# Fitting a nanobody to an NTF2 fold protein

The target, an NTF2 fold domain-containing protein from Microvirga aerophila, poses a problem of mixed chemistry. Its strands expose nonpolar side chains close to charged residues. A binder must shield the former from water without burying the latter unpaired.

Target sequence: MTSSALAQVPAEVEACRLSGLTALKERSPSIEHLTFDMESLAISKANTRVEDTPIRMVIMGEAYLQREKSDKPNRFVCLVSDKGKVVLTFFTEQ

Starting nanobody: EVQLVESGGGLVQPGGSLRLSCAASGRTSGVILMGWFRQAPGQEREFVALIVTVVGIIDYSDSAKGRFTISRDNAKNTVYLQMNSLKPEDTGVYFCAARRKFRSTFQYWGQGTQVTVSS

Predicted starting complex, target first:
């Protein structure tokens, strides 16, 4: 069973993290780690579509791509469907 | 399926410029991310640039920043890579790639176009 602390992290945030990590490994195979800066997260309701897919939630924030948190963070954006599935995750430069 | 065809590669002197094009055709509905990768002989394929087509947000590798510009023409399903200040280290085959919604990785790849930077 997950702890109370884990239960406080929205499932969509973890889904975004996993999807983002997969995308990053495609770009740089040496990346093994993706950690979100939880204080940086902005989670917004959305009422829009990507083509025929309703987007319910937009999650944005900063993430660390290396093993140490002292690394310079990257910004990420994650779009989540009305069924809670990650439609798109991408990273931007700071 | 999606077909991607690159063009615009060639031989150029250091400091020169090239513009690559990638035309997407077929079932392009659902393609929400396009980008460029490159591969030099004996090396792994390396990310260069991407554009999130639905919102126009762009990301570059460190080696591309400040020198390369990705853009697209929505009407033509075409993505471009303007490469300036080229260096011998930029030599390689440049591949266009596309990713559909709900996927975490690129599914479609072109055959590539050769870029050679040498004096």

Nothing here is measured; every structure and effect is a computed prediction. Numbering runs sequentially along each chain rather than by an antibody scheme, and CDR1 to CDR3 are the nanobody's binding loops.

Initially, CDR1 hydrogen-bonds to target Glu51, CDR2 lies against target Phe90 and Arg27, and CDR3 reaches target Glu26 and the strand bearing Val87. Each variant is built on and compared with the current lead, at first the starting nanobody.

## G30N + L50M

Does G30N + L50M cost any predicted binding?

Result: Yes, a great deal. In the lead, Gly30 (CDR1) makes a backbone hydrogen bond to target Glu51, and Leu50 (CDR2) grazes target Arg27. The variant has no reliable pose, and neither replacement can be blamed separately.

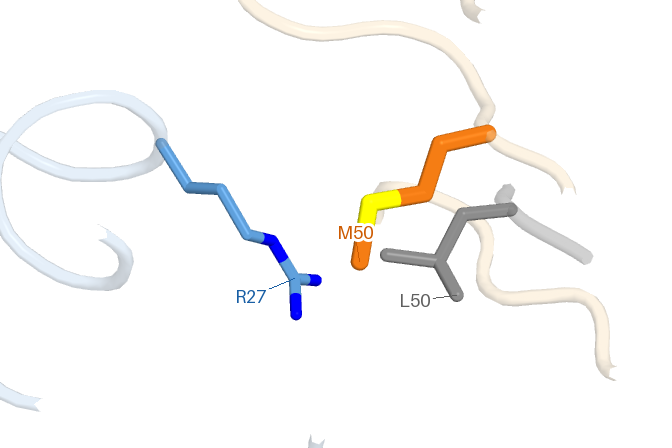
L50M beside target Arg27, with the old side chain gray, the new one orange and target residues blue. Throughout, dashed lines are the polar contacts of just the one model drawn; the text counts only contacts that most of the models share.

## F102A

Does F102A improve predicted affinity?

Result: No, predicted affinity drops. The lead's Phe102 (CDR3) rests on target Thr53, Lys85 and Val87, with a backbone hydrogen bond to Val87. Alanine could keep that bond, so the missing ring probably explains why the pose becomes uncertain.

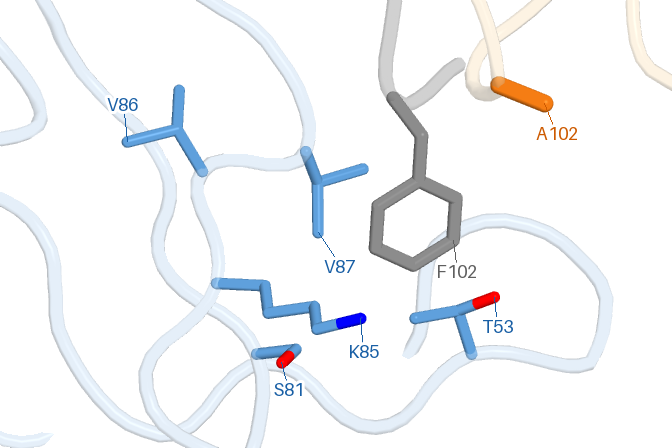
F102A overlaid on the lead's pose, near target Thr53, Lys85 and Val87.

## R99K + F102S

What does R99K + F102S do to affinity?

Result: It lowers predicted affinity and leaves the pose unsettled. The lead's Arg99 (CDR3) hydrogen-bonds to the backbone of target Thr89. Lysine keeps the charge with less reach, while serine removes the Phe102 ring, which may be explanation enough.

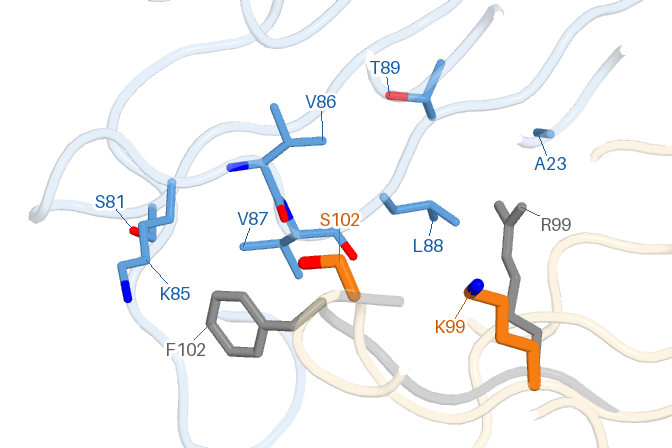
R99K + F102S overlaid on the lead's pose, near target Val87 and Thr89.

## L33P + V52L + I57F + D59R

Would L33P + V52L + I57F + D59R compromise the binder's hold?

Result: Yes, severely, in the prediction. The lead's Leu33 (CDR1) brushes target Leu88. In CDR2, Val52 and Ile57 cover target Phe90, and Asp59 forms a salt bridge with target Arg27. Facing arginine with arginine could repel, but without a dependable pose the cause stays open.

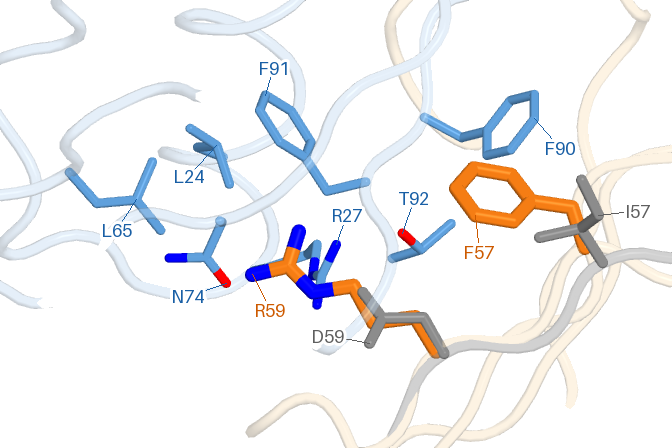
I57F and D59R overlaid on the lead's pose, near target Arg27, Phe90 and Thr92.

## I32V + I58P + K101L + S104T

Would I32V + I58P + K101L + S104T count as affinity maturation?

Result: No, predicted affinity stays about flat, and the lead stands. Val32 (CDR1) still meets target Leu88, and position 58 (CDR2) remains without a steady contact. In CDR3, Leu101 trades salt bridges to target Glu51 and Asp52 for packing on Glu51, while Thr104 touches target Ser19 without the former hydrogen bond. The contacts do not explain why these losses are tolerated.

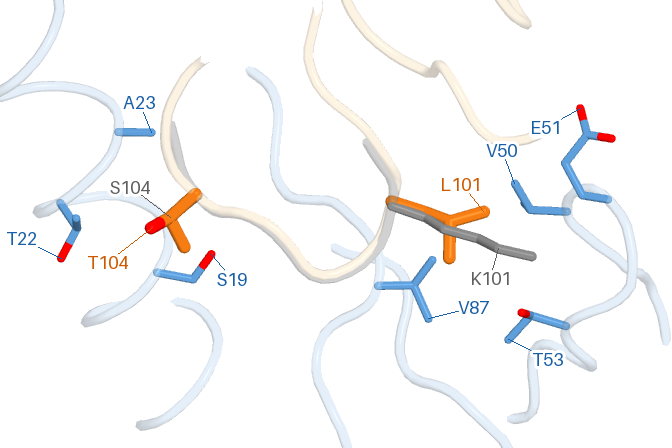
K101L and S104T near target Ser19, Thr22 and Glu51.

## S29Y + D59H + K101H + F106I

How is binding affected by S29Y + D59H + K101H + F106I?

Result: Very negatively, by prediction, and no clear pose emerges. The lead's Ser29 (CDR1) hydrogen-bonds to target Glu51, and Phe106 (CDR3) lies on target Glu26. Mostly neutral histidines would poorly replace the salt bridges at binder positions 59 and 101, though no replacement is isolated.

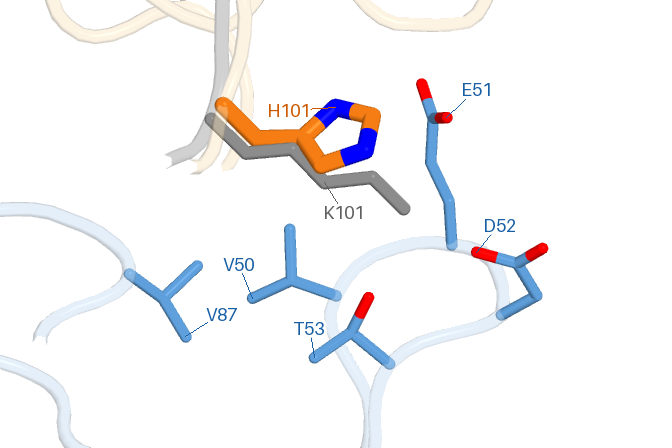
K101H overlaid on the lead's pose, near target Glu51, Asp52 and Thr53.

## L33G + R99Y

Does L33G + R99Y cost any binding?

Result: Yes, the predicted loss is large, with no trustworthy pose. Glycine removes the side chain near target Leu88 and may loosen CDR1. Tyrosine puts a rigid ring where arginine reaches target Thr89. Either could matter.

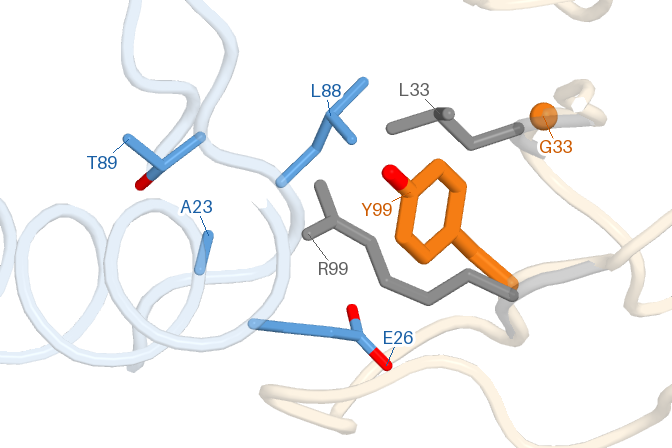
L33G + R99Y overlaid on the lead's pose, near target Leu88 and Thr89.

## I32M + L50F + V52A + F106K

Does I32M + L50F + V52A + F106K improve affinity?

Result: No, predicted affinity falls sharply. The replacements reshape side chains facing target Leu88, Arg27, Phe90 and Glu26, respectively. Disturbed packing is plausible, but the model cannot place this variant with confidence.

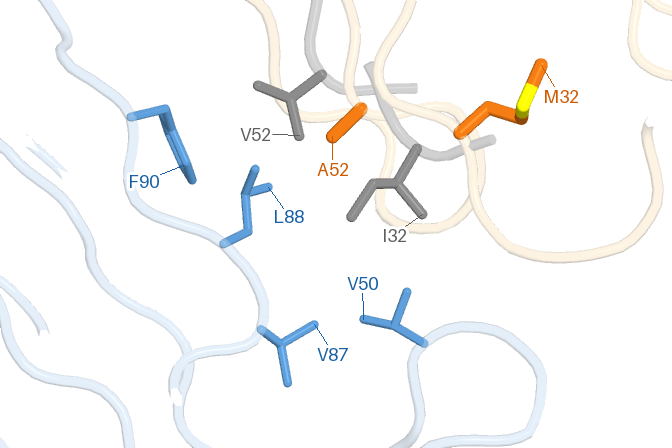
I32M and V52A near target Leu88 and Phe90.

## T105P

What does T105P do to affinity?

Result: It greatly lowers predicted affinity, and the pose is in doubt. The lead's Thr105 (CDR3) leans on target Glu26. Proline restricts the backbone and removes its amide hydrogen, so it may distort the loop.

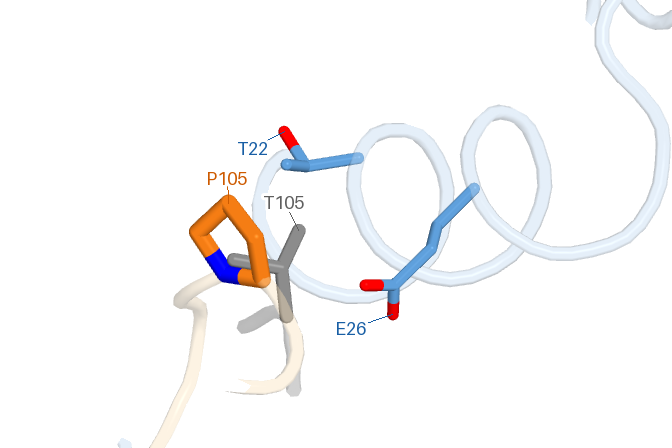
T105P overlaid on the lead's pose, near target Thr22 and Glu26.

## G30R + S104F

Would G30R + S104F compromise the hold?

Result: Yes, the modelled hold is far weaker, with no settled pose. Both replacements add bulk where small residues hydrogen-bond: Gly30 to target Glu51, and Ser104 to target Ser19. Crowding at either site is possible.

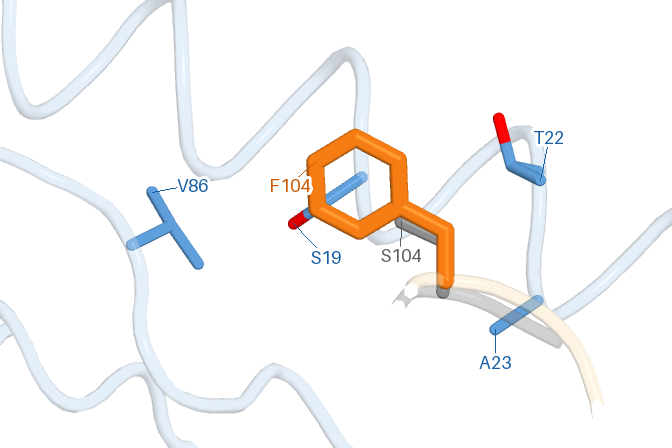
S104F near target Ser19, Thr22 and Ala23.

## L33S

Would L33S count as affinity maturation?

Result: No, it badly erodes predicted affinity and leaves no convincing pose. Leu33's faint contact with target Leu88 hardly explains this. Since the proline and glycine variants also fare poorly, leucine may support the binder's own loops.

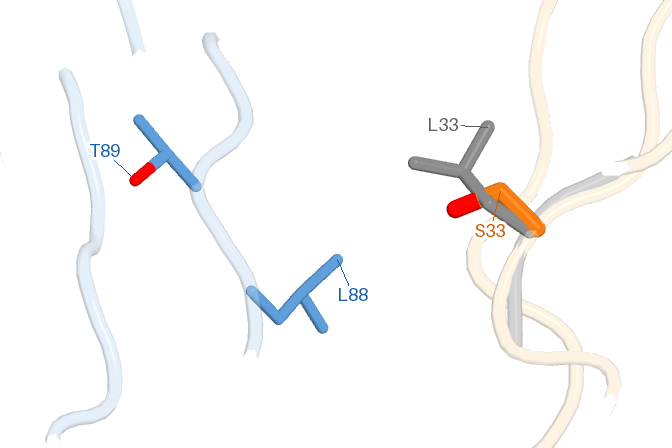
L33S overlaid on the lead's pose, near target Leu88 and Thr89.

## L50V

How is binding affected by L50V?

Result: Positively, in the prediction, and this variant becomes the current lead. Where leucine only skims target Arg27, valine sits against target Phe90. That nonpolar match apparently outweighs losing the contact between binder Thr105 and target Glu26.

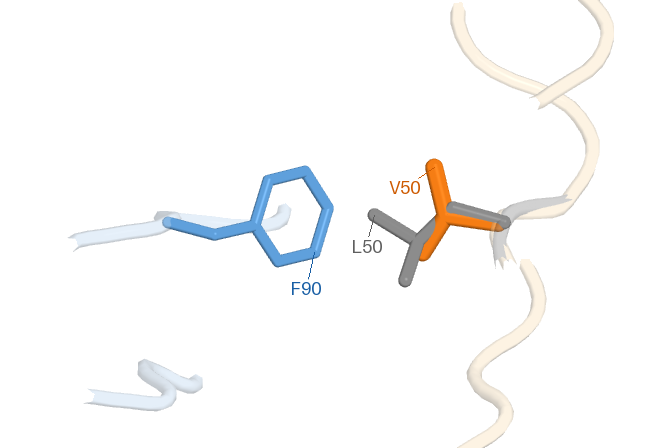
L50V beside target Phe90, with the previous binder overlaid on the new pose.

## I32V + R99I

Does I32V + R99I cost any binding?

Result: No, it gains predicted binding, and both replacements carry forward. Position 32 keeps target Leu88 and exchanges target Leu79 for target Val50. Ile99 gives up the hydrogen bond to target Thr89 but stays on Leu88, and binder Phe106 gains target Phe90. An uncharged, branched side chain may suit this greasy patch, although the credit cannot be divided.

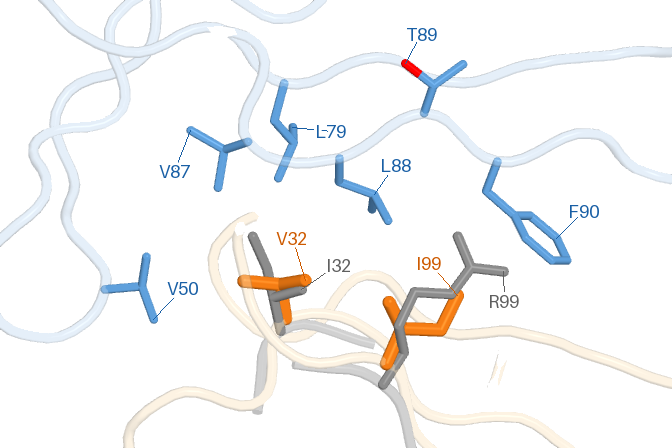
I32V + R99I near target Val50, Leu79, Leu88 and Phe90.

## V32L + V54W + D59W + K101L

Does V32L + V54W + D59W + K101L improve affinity?

Result: No, predicted affinity drops steeply. Leu32 adds target Leu79, while Trp54 (CDR2) loses target Thr48. Trp59 spreads over target Met60, Val77 and Phe90 but forfeits the salt bridge that the lead's Asp59 now makes with target Arg75. Leu101 abandons its salt bridges too. Broader packing apparently fails to compensate.

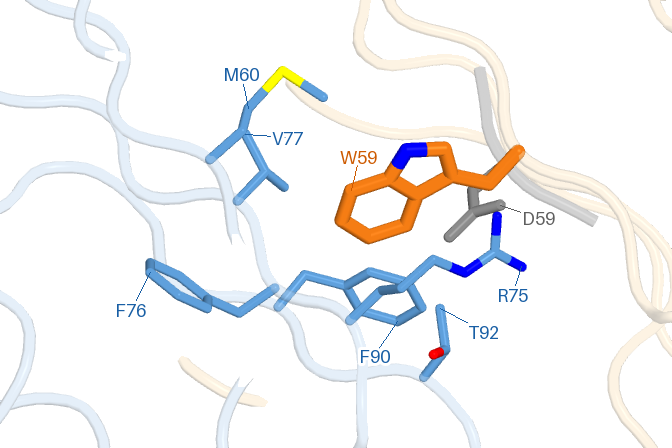
D59W among target Met60, Arg75, Val77, Phe90 and Thr92.

## K101L

What does K101L alone do to affinity?

Result: It lowers predicted affinity. Leucine keeps contact with target Val50 but loses the salt bridges to target Glu51 and Asp52 and a hydrogen bond to target Thr53. In this pose, the acidic loop seems to favor a positive partner.

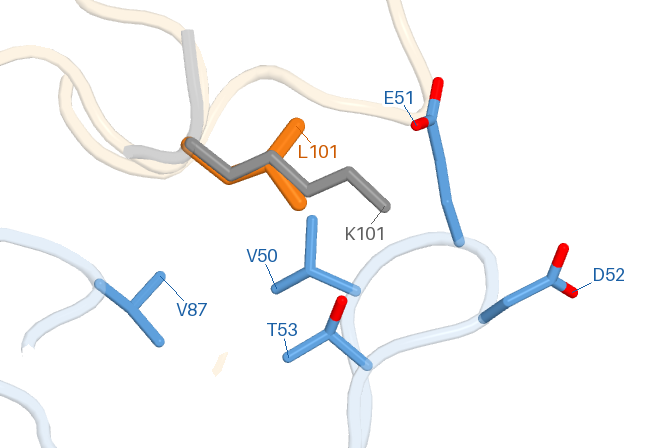
K101L near target Val50, Glu51, Asp52 and Thr53.

## R103E

Would R103E compromise the hold?

Result: Probably not; the predicted hold stays about the same, and the lead is retained. Either side chain at this CDR3 position only grazes target Val87, which may be why reversing the charge matters so little.

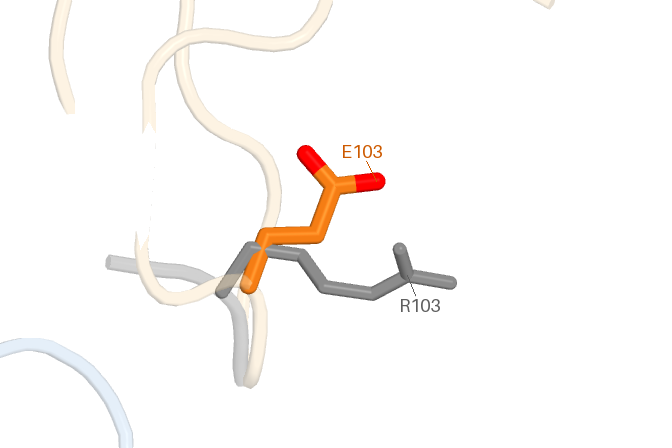
R103E, with no target residue close enough to be drawn.

## V50L + I58T + K101L + F106K

Would V50L + I58T + K101L + F106K count as affinity maturation?

Result: Yes, predicted affinity rises, and all four enter the current lead. The pose shifts. Binder Leu50 moves from target Phe90 to Val77, Thr58 brushes target Met60, and Leu101 leaves the acidic loop for target Val87. Lys106 has no steady contact, while framework Phe37 takes up target Phe90 and Leu33 gains target Val77. Since K101L alone is unfavorable, the gain probably depends on the combination and its new seating.

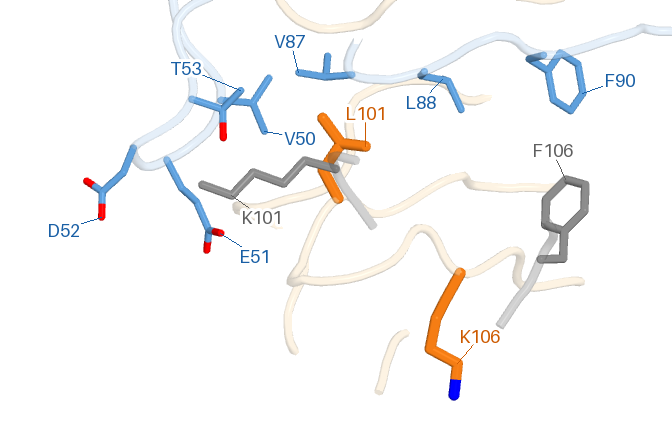
K101L and F106K near target Val87, Leu88 and Phe90.

## V32I + T58I + R100G + K106F

How is binding affected by V32I + T58I + R100G + K106F?

Result: Very negatively, according to the model. Ile32 adds target Leu88 and Phe106 regains target Phe90, but the pose shifts again, pulling binder Leu33 off target Val77 and binder Phe37 off Phe90. Neither Ile58 nor Gly100 (CDR3) contacts the target steadily. Phe106 may compete with Phe37, or glycine may loosen the loop.

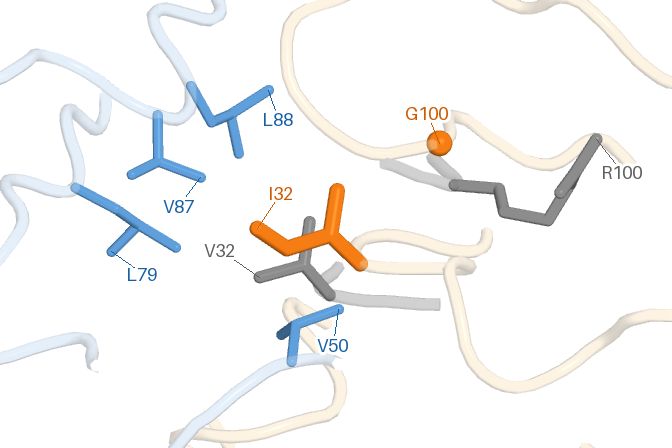
V32I and R100G near target Val50, Leu79 and Leu88.

## The final design

The best design carries I32V + I58T + R99I + K101L + F106K, with position 50 back at leucine. It is predicted to bind far better than the start, with a confidently modelled interface.

Final sequence: EVQLVESGGGLVQPGGSLRLSCAASGRTSGVVLMGWFRQAPGQEREFVALIVTVVGITDYSDSAKGRFTISRDNAKNTVYLQMNSLKPEDTGVYFCAAIRLFRSTKQYWGQGTQVTVSS

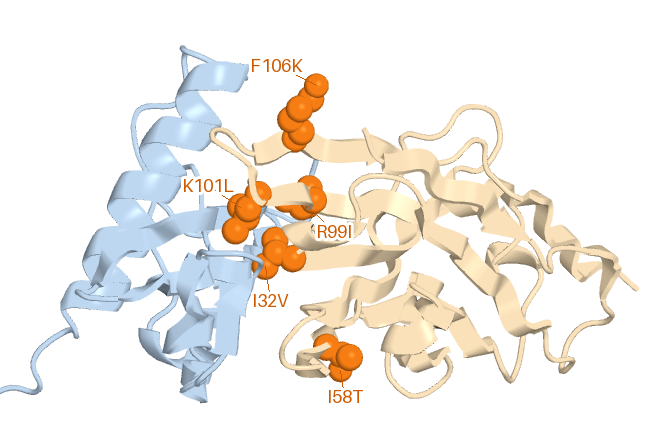
The final complex, with the target pale blue, the binder pale orange and side chains differing from the start as orange spheres.

## What this target wants

The predictions favor nonpolar coverage of the target's strands. Binder Val32 and Val54 cover target Val50; Leu33 and Leu50 cover target Val77; Ile57 meets target Val58 and Met60; and Ile99 and Leu101 meet target Leu88 and Val87. Framework Phe37 and Phe47 rest on target Phe90 and Thr92. Polar partners complete the site: binder Ser29 with target Glu51, Asp59 with target Arg75, and Gln107 with target Gln94.

The predictions argue against serine at binder position 33, proline at 105 and, in the starting pose, removing the Phe102 ring. Replacing Asp59 or enlarging Val32 also looks unfavorable, though both are tested only in combinations. Position 101 depends on context, with lysine favored beside the acidic loop and leucine fitting the shifted pose. Overall, the models favor moderately sized nonpolar side chains that fit together over simply adding bulk.